# Designing a nanobody against a Parcubacteria cytotoxin

Target, a cytotoxin from the Parcubacteria group (possibly one domain of it): MHLVVRTDDFKRALTRLPSRIRELCDRQLAILESDWRDPRLHTKKLRLRDEIYSFRITSSYRAQFYFSVENRIIVFDVDHRKDAYRKRRR

Starting design, a 121-residue nanobody numbered straight along its chain: QVQLQESGGGLVQAGGSLRLSCAASGRTSGIISMGWYRQAPGKERELVATIAIHGSTKYADSVRGRFTIARDNAKNTVYLQMNSLNPEDTAVYYCNATRRSAADDEEYDYWGQGTQVTVSS

Predicted starting complex, target first:
């Protein structure tokens, strides 16, 4: 279990998303705090040297985090999944 | 997208100091790294210093010990404190930001317009 901290940038990014996504984000962040490796999150480490992780909010939205020196989870971004956008355009 | 605004450049005598600032605006969530590059006339643009969102820093060997990079995450602003300047530090200094999409692991680089630093002997 890790304390989850939302950055101001994350909060601002979240306000630009549909209200349904904001509700789902709250649920996924609760899971993240309980167990960041929970299968429902589909967590992945993006690059080894950057120590940055992403996890699923929905099939179309993902969020990013890193671990602080105090071993907290710092969630700093949420964004639309590019593959979902590309599929709709095809 | 991300817009970067540099400030703090100018003319300084050798041995002097300058502090560069770069503020990011626009779509700043997802910025994972900010930093400074420089380009002297007739040379390739080269890395000066970078700082990652989690605080890790990297410096070019030529500036290590003289330059310090710092980031204010609340303001999305990066600073470069340049001490013990010498004429070889004369260049246009460019702010850089790297943003990664949360969704697709693609990185995008953004650049400022550059600020001139001139070190006179």
């Amino acid at each position: 279990m890790h304390l989850v901290v939302r950055t101001d940038d994350f909060k601002r990014a979240l306000t630009r998303l549909p209200s349904r996504i904001r509700e789902l984000c709250d649920r996924q962040l609760a899971i993240l705090e309980s167990d960041w490796r929970d299968p429902r999150l589909h967590t992945k480490k993006l690059r080894l040297r950057d120590e940055i992780y992403s996890f699923r909010i929905t099939s179309s939205y993902r969020a990013q985090f890193y671990f602080s020196v105090e071993n907290r989870i710092i969630v700093f971004d949420v964004d639309h999944r590019k593959d979902a956008y590309r599929k709709r355009r095809r | 997208q991300v817009q970067l605004q540099e400030s703090g450049g100018g003319l300084v005598q050798a041995g002097g100091s300058l502090r560069l600032s770069c503020a990011a605006s626009g779509r700043t969530s997802g910025i994972i790294s900010m930093g400074w590059y420089r380009q002297a006339p007739g040379k390739e643009r080269e890395l000066v210093a970078t700082i990652a969102i989690h605080g890790s820093t990297k410096y070019a060997d030529s500036v290590r010990g003289r330059f310090t990079i710092a980031r204010d995450n609340a303001k999305n602003t990066v600073y470069l404190q340049m001490n013990s300047l010498n004429p070889e530090d004369t260049a246009v200094y460019y702010c850089n930001a790297t943003r990664r999409s949360a969704a697709d692991d693609e990185e995008y680089d953004y650049w400022g317009q550059g600020t001139q630093v001139t070190v006179s002997s």

Every structure and binding outcome here is a computer estimate, based on predicted interfaces; none has been measured in the laboratory.

## Mutant 1: Gly30Ser, Ile32Asp, Arg100Lys, Tyr108Arg

This mutant makes two edits in CDR1 (Gly30Ser, Ile32Asp) and two in CDR3 (Arg100Lys, Tyr108Arg). Together they are predicted to be very harmful, so the working design remains the starting one. There, the binder's Ile32 rests on the target's Ile52 and Phe76, while Arg100 lies along Leu46 and its backbone hydrogen-bonds to Gln64. Gly30 only grazes the target, and Tyr108 has no steady contact. The mutant gives no dependable binding arrangement, so its new contacts can't be read. One likely problem is Asp32, which puts a charge where a greasy side chain sat, but the four edits can't be separated.

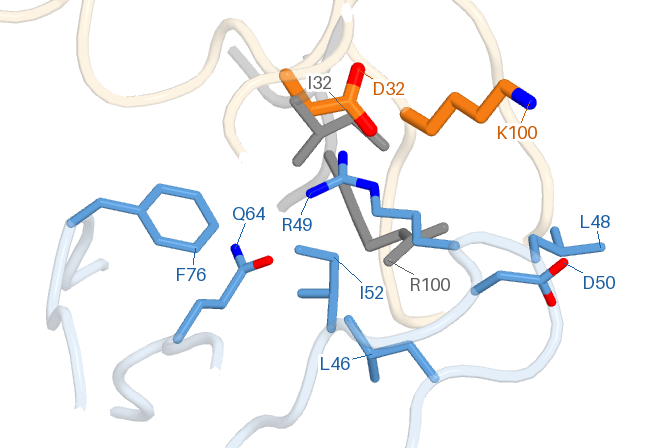
Close-up of Arg100Lys and Ile32Asp, with the old side chains gray, the new ones orange and the target's residues, including Leu46, Asp50, Ile52 and Phe76, blue. In every panel, a dashed line is a polar contact in that particular model; the text goes by what most predictions agree on, which may be fewer bonds.

## Mutant 2: Asp105Gly

The single edit Asp105Gly, in CDR3, is predicted to be helpful, and it is carried forward. In the starting design, the binder's Asp105 merely brushes the target's Leu46. Gly105 instead makes a backbone hydrogen bond to the target's Arg47, and the neighboring Glu107 now lies against Arg47 as well as pairing with its charge. A plausible reason is size: with no side chain at 105, the loop may settle closer to the target.

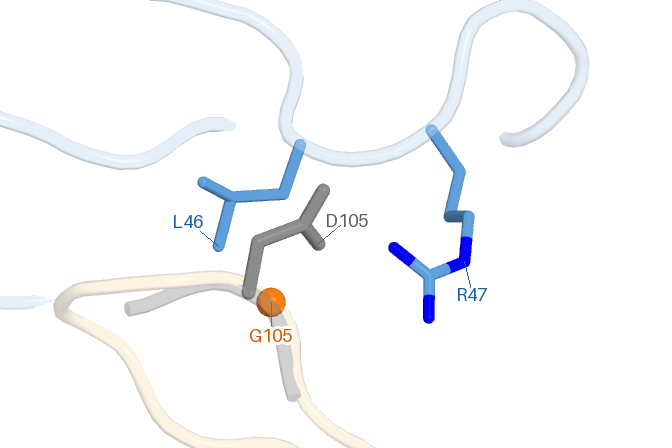
Close-up of Asp105Gly near the target's Leu46 and Arg47.

## Mutant 3: Gly30Ala, Ile53Arg, Glu107Ser

Here Gly30Ala changes CDR1, Ile53Arg changes CDR2 and Glu107Ser changes CDR3. The set is predicted to be very harmful, and the working design keeps only Asp105Gly. Before the edits, the binder's Ile53 rests on the target's Tyr66 and Phe76, and Glu107 forms a salt bridge with Arg47, though it also sits near the like-charged Asp50. Afterward no trustworthy placement emerges. Arg53 probably suits the greasy Tyr66 and Phe76 surface poorly, and Ser107 has no charge to offer Arg47, but the share of each edit is unknown.

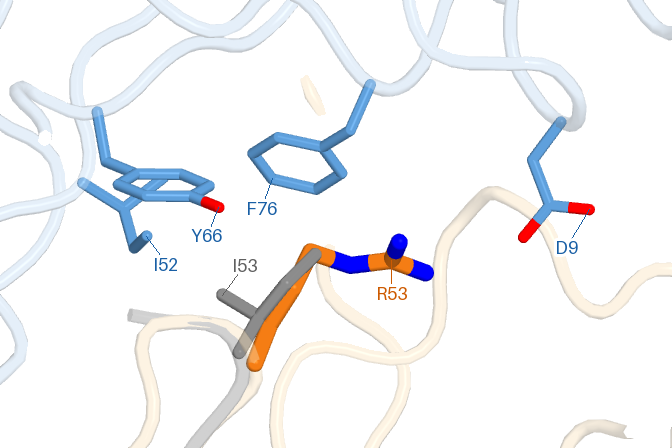
Close-up of Ile53Arg near the target's Asp9, Ile52, Tyr66 and Phe76.

## Mutant 4: Ala102Ile, Glu106Asp, Glu107Asp

All three edits, Ala102Ile, Glu106Asp and Glu107Asp, fall in CDR3. As a group they are predicted to be helpful, and all three join the working design. The binder's Ala102 covers the target's Arg62, Ala63 and Gln64; Ile102 reaches across Arg62, Gln64, Asp77, Val78, Asp79 and Arg81. Asp107 keeps the salt bridge with Arg47 and no longer crowds Asp50. Asp106 just grazes Arg47, where Glu106 had no steady contact. The larger Ile102 probably fills more of the surface, though the gain can't be assigned to it alone.

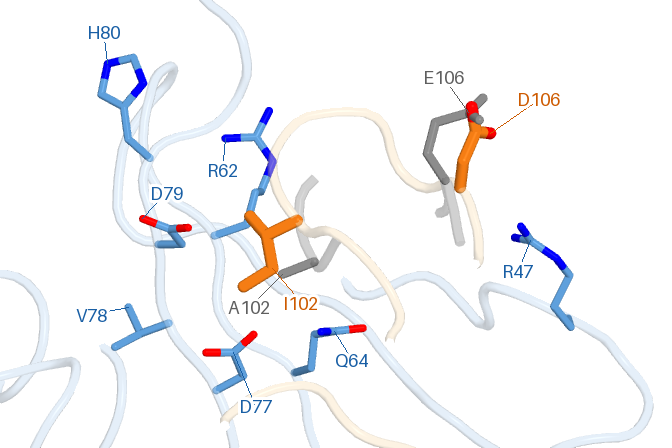
Close-up of Ala102Ile and Glu106Asp near the target's Arg47, Arg62, Gln64, Asp77, Val78 and Asp79.

## Mutant 5: Gly30Ala, Ile102Phe, Ala103Ile, Asp106Glu

Gly30Ala in CDR1 is combined with Ile102Phe, Ala103Ile and Asp106Glu in CDR3. The combination is predicted to be very harmful and is set aside. The binder's Phe102 keeps Arg62, Gln64 and Asp79 but gives up Asp77, Val78 and Arg81. Ile103 rests on the target's Arg81 and Ala84, replacing the backbone pairing that Ala103 made with Lys82. Residues 30 and 106 touch the target much as before. The flat, bulky Phe102 may fit less well than Ile102, but the bundle doesn't prove it.

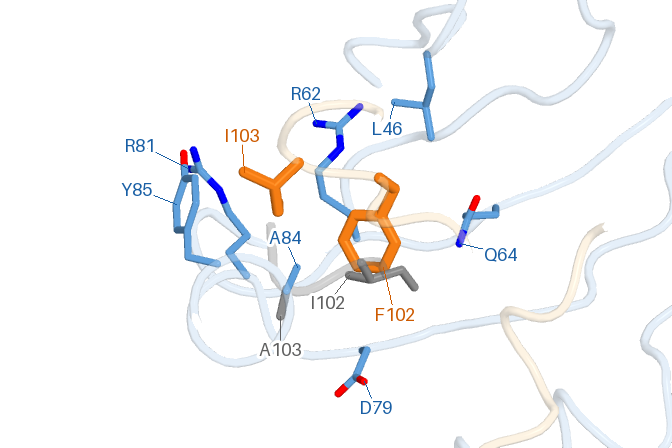
Close-up of Ile102Phe and Ala103Ile near the target's Arg62, Gln64, Asp79, Arg81 and Ala84.

## Mutant 6: Ile32Lys, Ile102Thr, Ala103Leu

This mutant joins Ile32Lys in CDR1 to Ile102Thr and Ala103Leu in CDR3. It is predicted to be very harmful, leaving the working design unchanged. The binder's Lys32 gains a salt bridge with the target's Asp50 but loses Phe76. Thr102 covers less than Ile102 did, Leu103 trades the backbone pairing with Lys82 for side-chain contact with Arg81 and Lys82, and Asp107 loses its salt bridge with Arg47. A charged Lys32 probably pays a price beside Ile52 and Phe76, which the new salt bridge may not repay.

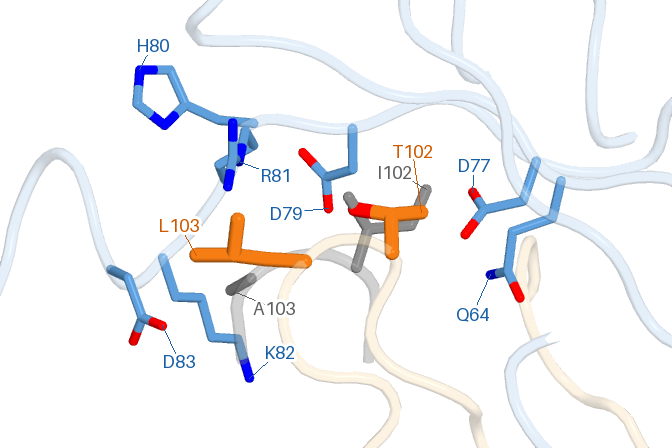
Close-up of Ile102Thr and Ala103Leu near the target's Gln64, Asp77, Asp79, Arg81 and Lys82.

## Mutant 7: Ile102Thr

Ile102Thr in CDR3 is now tried alone. It is predicted to be harmless, with no clear gain or loss, and the working design keeps Ile102. The binder's Thr102 still lies over the target's Arg62, Ala63, Val78 and Asp79, and it adds hydrogen bonds to Gln64 and Asp77. Its polar group may make up for the greasy bulk it lacks. This also suggests that Ile102Thr by itself doesn't explain the failure of the previous mutant.

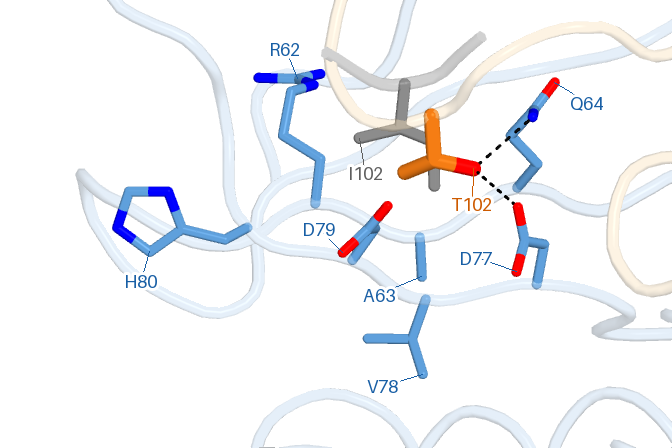
Close-up of Ile102Thr near the target's Arg62, Ala63, Gln64, Asp77, Val78 and Asp79.

## Mutant 8: Ser29Asp, Arg100Gln, Ile102Leu, Asp106Thr

The edits are Ser29Asp in CDR1 and Arg100Gln, Ile102Leu and Asp106Thr in CDR3. Together they are predicted to be very harmful, and none is kept. The whole binder shifts on the target. Ser29 had hydrogen-bonded to the target's Asp77 and rested on Asp9; Asp29 only grazes Arg49. Gln100 keeps Leu46 but loses the salt bridge with Asp50 and the backbone bond to Gln64, and Leu102 holds on to Gln64 alone. Putting a negative Asp29 near Asp9 and Asp77 is a likely cause of repulsion, though not a proven one.

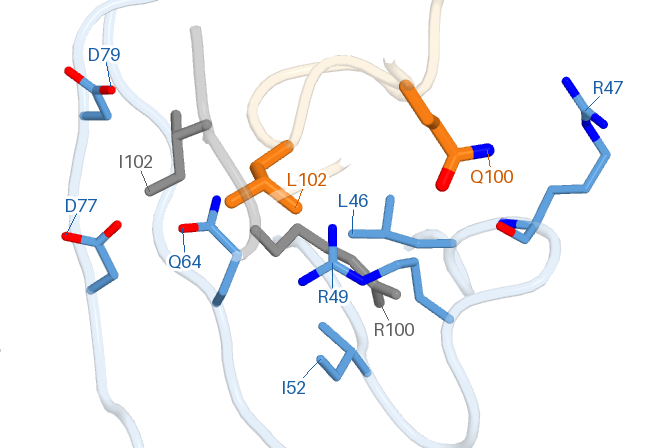
Close-up of Ile102Leu and Arg100Gln near the target's Leu46, Arg47, Asp50, Gln64, Asp77 and Asp79.

## Mutant 9: Ile32Val, Ser33Lys, Ala52Leu, Asp106His

Ile32Val and Ser33Lys alter CDR1, Ala52Leu alters CDR2 and Asp106His alters CDR3. This set is predicted to be helpful, and all four edits enter the working design. The binder's Val32 keeps the target's Ile52 and Phe76, and Leu52 newly rests on Asp50. Lys33 has no steady contact, and His106 grazes Arg47 just as Asp106 did. Nearby, Arg27 now lies against Arg16, Ile53 against Ile52 and His54 against Glu51. The extra reach of Leu52 may help, but the four edits can't be told apart.

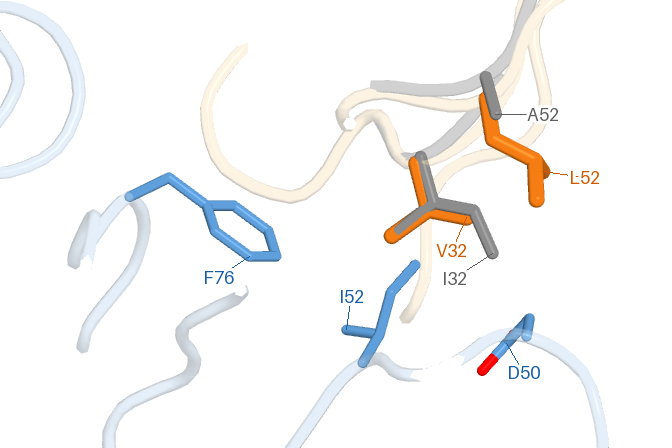
Close-up of Ile32Val and Ala52Leu near the target's Asp50, Ile52 and Phe76.

## Mutant 10: Arg27Gln

Arg27Gln, in CDR1, is predicted to be harmless, making little difference, so Arg27 stays. That is surprising from the contacts: the binder's Arg27 forms salt bridges with the target's Asp77 and Asp79, while Gln27 touches nothing steadily. Asn73 also loses its hydrogen bond to Tyr66, and Arg99 its salt bridge with Asp77. Arg27 sits close to the target's Arg16, so repulsion between the two may cancel much of what its salt bridges offer.

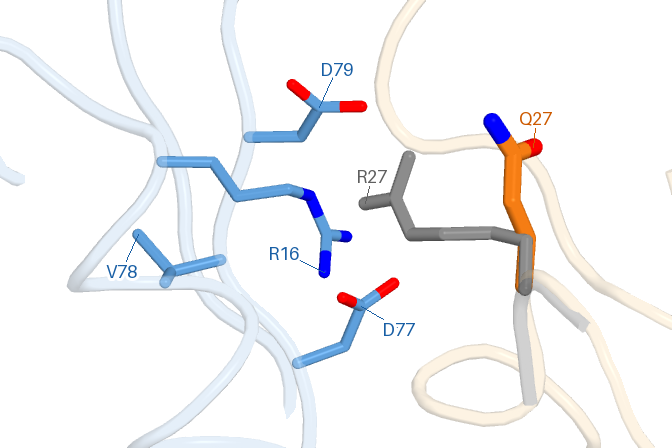
Close-up of Arg27Gln near the target's Arg16, Asp77 and Asp79.

## Mutant 11: Arg100Ile

The lone edit Arg100Ile, in CDR3, is predicted to be harmful, and the working design keeps Arg100. The binder's Arg100 forms a salt bridge with the target's Asp50, lies along Leu46 and Arg47, and hydrogen-bonds to Gln64 through its backbone. Ile100 retains only Leu46. Gly105 also loses its backbone bond to Arg47. Greasy contact with Leu46 is apparently no substitute for a positive charge near Asp50.

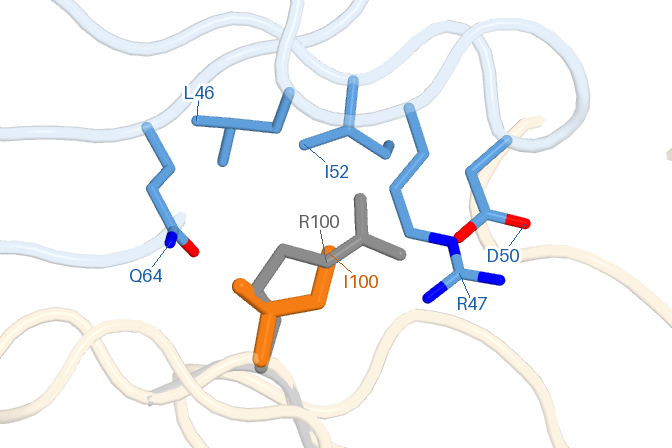
Close-up of Arg100Ile near the target's Leu46, Arg47, Asp50 and Gln64.

## Mutant 12: Thr28Lys, Gly30Pro, Ile102Val, His106Ile

Thr28Lys and Gly30Pro sit in CDR1, Ile102Val and His106Ile in CDR3. The four are predicted to be very harmful, and the working design stands. The binder shifts its position. Lys28 loses the hydrogen bond Thr28 made to the target's Asp9, and Ser29 loses its contacts with Asp9 and its hydrogen bond to Asp77. Pro30 does gain contact with Phe76 and Asp77, while the shorter Val102 keeps only Arg62 and Gln64. The rigid Pro30 may disturb CDR1, but nothing here isolates it.

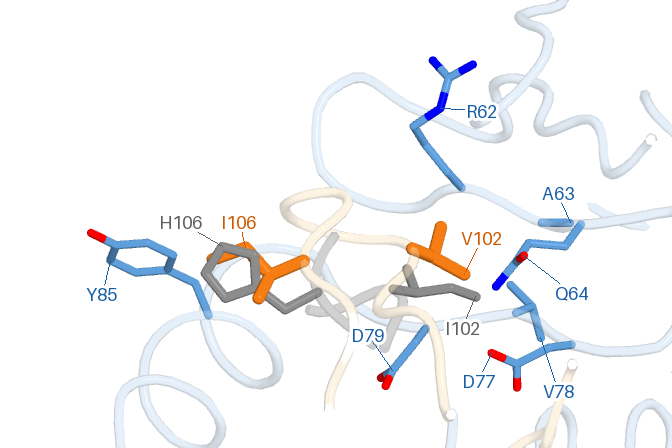
Close-up of Ile102Val and His106Ile near the target's Arg62, Gln64, Asp77, Val78 and Asp79.

## Mutant 13: Arg100Asp, Asp104Leu, Gly105Asp

Three CDR3 edits come together: Arg100Asp, Asp104Leu and Gly105Asp. They are predicted to be very harmful and are not carried forward. The binder's Asp100 loses the salt bridge with the target's Asp50 and grazes Leu46, Arg49 and Gln64. Asp105 lacks the backbone bond that Gly105 made to Arg47, and Leu104 has no steady contact. Reversing the charge at 100 probably sets Asp100 against Asp50, though the other edits may add to the damage.

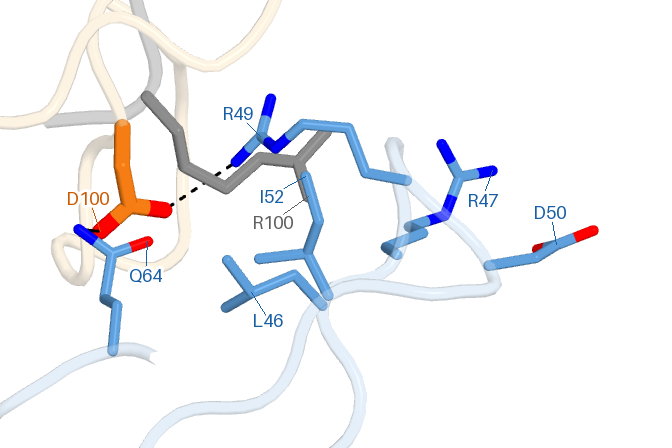
Close-up of Arg100Asp near the target's Leu46, Arg47, Arg49, Asp50 and Gln64.

## Mutant 14: Ile102Asp

Ile102Asp, alone in CDR3, is predicted to be harmful, and Ile102 is retained. The binder's Ile102 spans the target's Arg62, Gln64, Asp77, Val78 and Asp79; Asp102 rests on Gln64 only. Arg27, His54 and Asn73 each lose a contact too. A negative side chain is likely unwelcome beside Asp77 and Asp79, even with Arg62 close by.

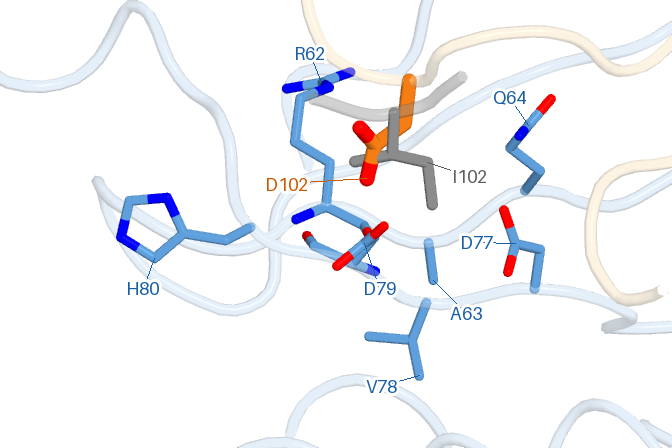
Close-up of Ile102Asp near the target's Arg62, Gln64, Asp77, Val78 and Asp79.

## Mutant 15: Leu52Lys, Arg99His, Asp104Met

Leu52Lys in CDR2 is paired with Arg99His and Asp104Met in CDR3. The trio is predicted to be harmful, so the working design is unchanged. All three new side chains lack a steady contact. The binder's Leu52 had rested on the target's Asp50, Arg99 had formed a salt bridge with Asp77, and Asp104 had grazed Tyr85. His54 also loses its hydrogen bond to the backbone of Asp50. Losing the firm positive charge of Arg99 is a reasonable suspect, but not an isolated one.

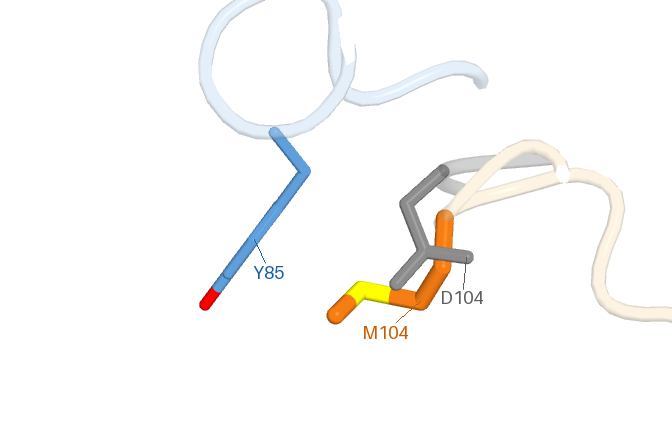
Close-up of Asp104Met near the target's Tyr85.

## Mutant 16: Gly30Asn

Gly30Asn, a single edit in CDR1, is predicted to be very harmful, and Gly30 stays. The direct contacts hardly explain this: the binder's Gly30 grazes the target's Gln64, Phe76 and Asp77, and Asn30 still grazes two of them. Around it, Arg27 loses its salt bridge with Asp79, His54 its contact with Glu51, and Asn73 its hydrogen bond to Tyr66. There may simply be little room for a side chain at 30.

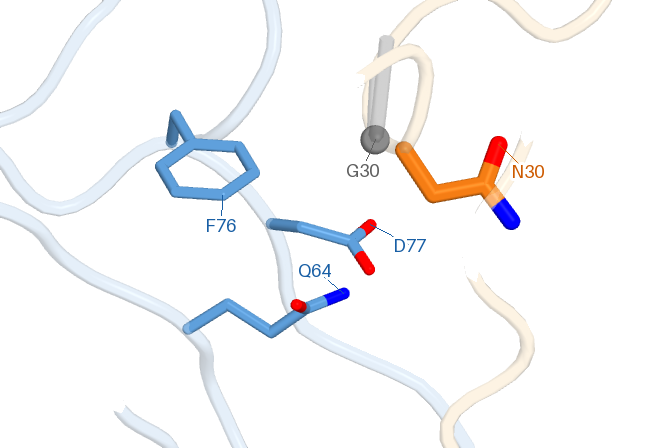
Close-up of Gly30Asn near the target's Gln64, Phe76 and Asp77.

## Mutant 17: Asp104Glu

Asp104Glu, in CDR3, is predicted to be harmless, with no real change, and Asp104 is kept. The binder's Asp104 grazes the target's Tyr85, whereas the longer Glu104 reaches Lys82 and forms a salt bridge with it. Gly105, however, loses its backbone bond to Arg47. The gain and the loss may roughly balance.

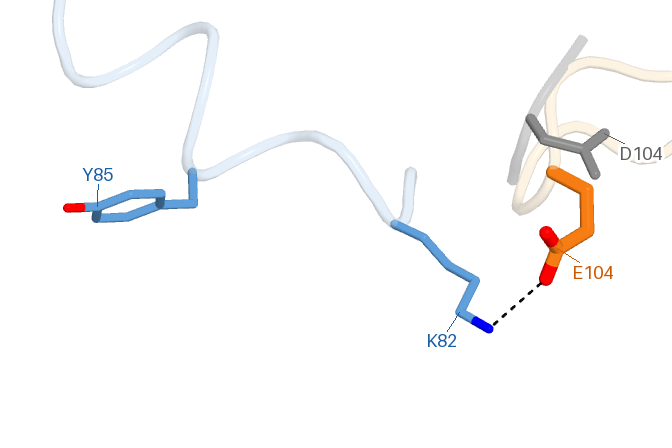
Close-up of Asp104Glu near the target's Lys82 and Tyr85.

## Mutant 18: Thr28Leu, Leu52Ile, His54Phe, Asp104Leu

The edits are Thr28Leu in CDR1, Leu52Ile and His54Phe in CDR2, and Asp104Leu in CDR3. The group is predicted to be very harmful, and the working design holds. The binder's Phe54 still rests on the target's Glu51 and Tyr66 but can't replace the hydrogen bond from His54 to the backbone of Asp50. Leu28 loses the hydrogen bond to Asp9, and Ile52 no longer reaches Asp50. Swapping polar side chains for greasy ones likely costs those hydrogen bonds, but the individual costs are unknown.

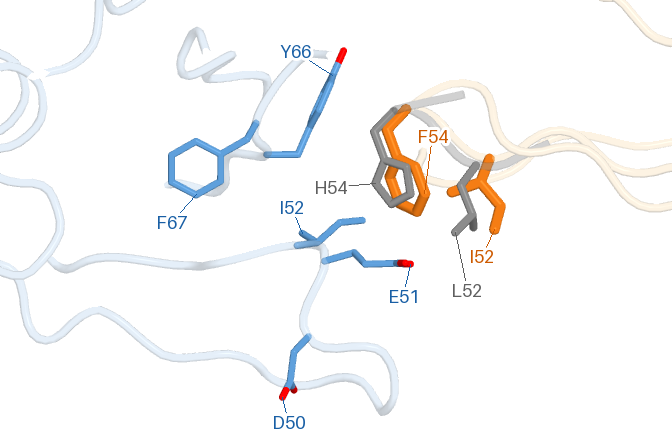
Close-up of His54Phe and Leu52Ile near the target's Asp50, Glu51, Ile52 and Tyr66.

## Mutant 19: Leu52Lys, Ile102Ala, Gly105Asp

Leu52Lys in CDR2 joins Ile102Ala and Gly105Asp in CDR3. The mutant is predicted to be harmful, and its edits are dropped. The binder's Asp105 gains a salt bridge with the target's Lys44 and keeps the backbone bond to Arg47, and Asp104 pairs with Lys82. Against that, Ala102 rests only on Gln64, Lys52 merely grazes Asp50, and Ile53 loses Ile52. The small Ala102 probably leaves surface uncovered that the new salt bridges don't make up for.

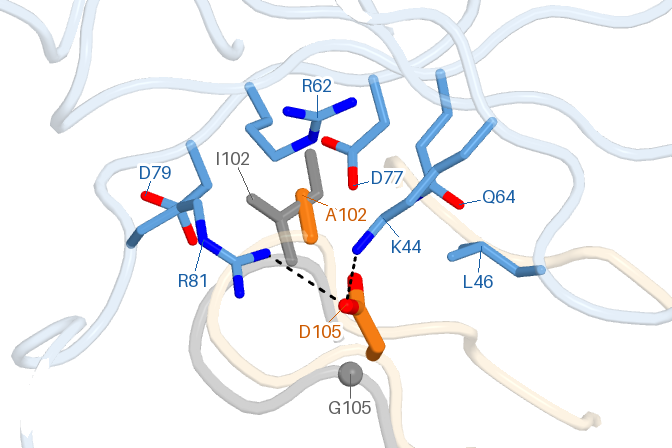
Close-up of Ile102Ala and Gly105Asp near the target's Lys44, Leu46, Arg62, Gln64, Asp77 and Asp79.

## The best design and what this target wants

The best design overall is the one reached with mutant 9. It is predicted to be far better than the start, and it carries Ile32Val, Ser33Lys, Ala52Leu, Ala102Ile, Asp105Gly, Glu106His and Glu107Asp.

Final design: QVQLQESGGGLVQAGGSLRLSCAASGRTSGIVKMGWYRQAPGKERELVATILIHGSTKYADSVRGRFTIARDNAKNTVYLQMNSLNPEDTAVYYCNATRRSIADGHDYDYWGQGTQVTVSS

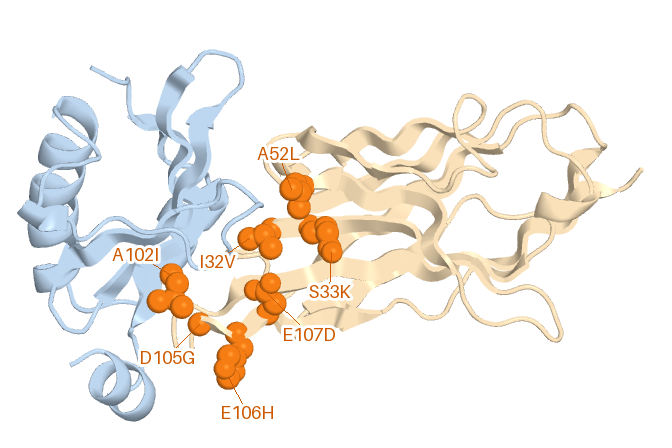
The whole final complex, with the target pale blue, the binder pale orange and the side chains that differ from the start shown as orange spheres.

The predictions favor a binder that matches a greasy patch ringed by charge. For the target's Ile52, Tyr66 and Phe76, they favor modest greasy side chains at 32 and 53; charged replacements there appear only in failed groups. Position 102 favors Ile, which spans Arg62 to Asp79. Thr is tolerated, Asp is harmful alone, and Ala, Val, Leu and Phe fare badly only in company, so their own effects stay open.

Arg100 is the best-supported charged position: its partner is the target's Asp50, and even Ile alone is harmful. Arg99 plausibly serves Asp77, but was tested only in a group. Arg27 looks dispensable despite its salt bridges. An acidic residue at 107 suits the target's Arg47, with Asp present in the best design.

Gly30 is best left alone: Asn by itself is very harmful, and Ser, Ala and Pro occur only in failed groups. Gly105 is favored over Asp, which was worse in the one direct comparison. At 104, Asp and Glu look equivalent, while greasy replacements appear only in losing groups. Thr28, Ser29 and His54 supply polar contacts worth keeping, though no single edit tests them. Above all, the predictions advise against adding negative charge near Asp9, Asp50, Asp77 and Asp79, and against counting a new salt bridge as a gain when it costs established contacts.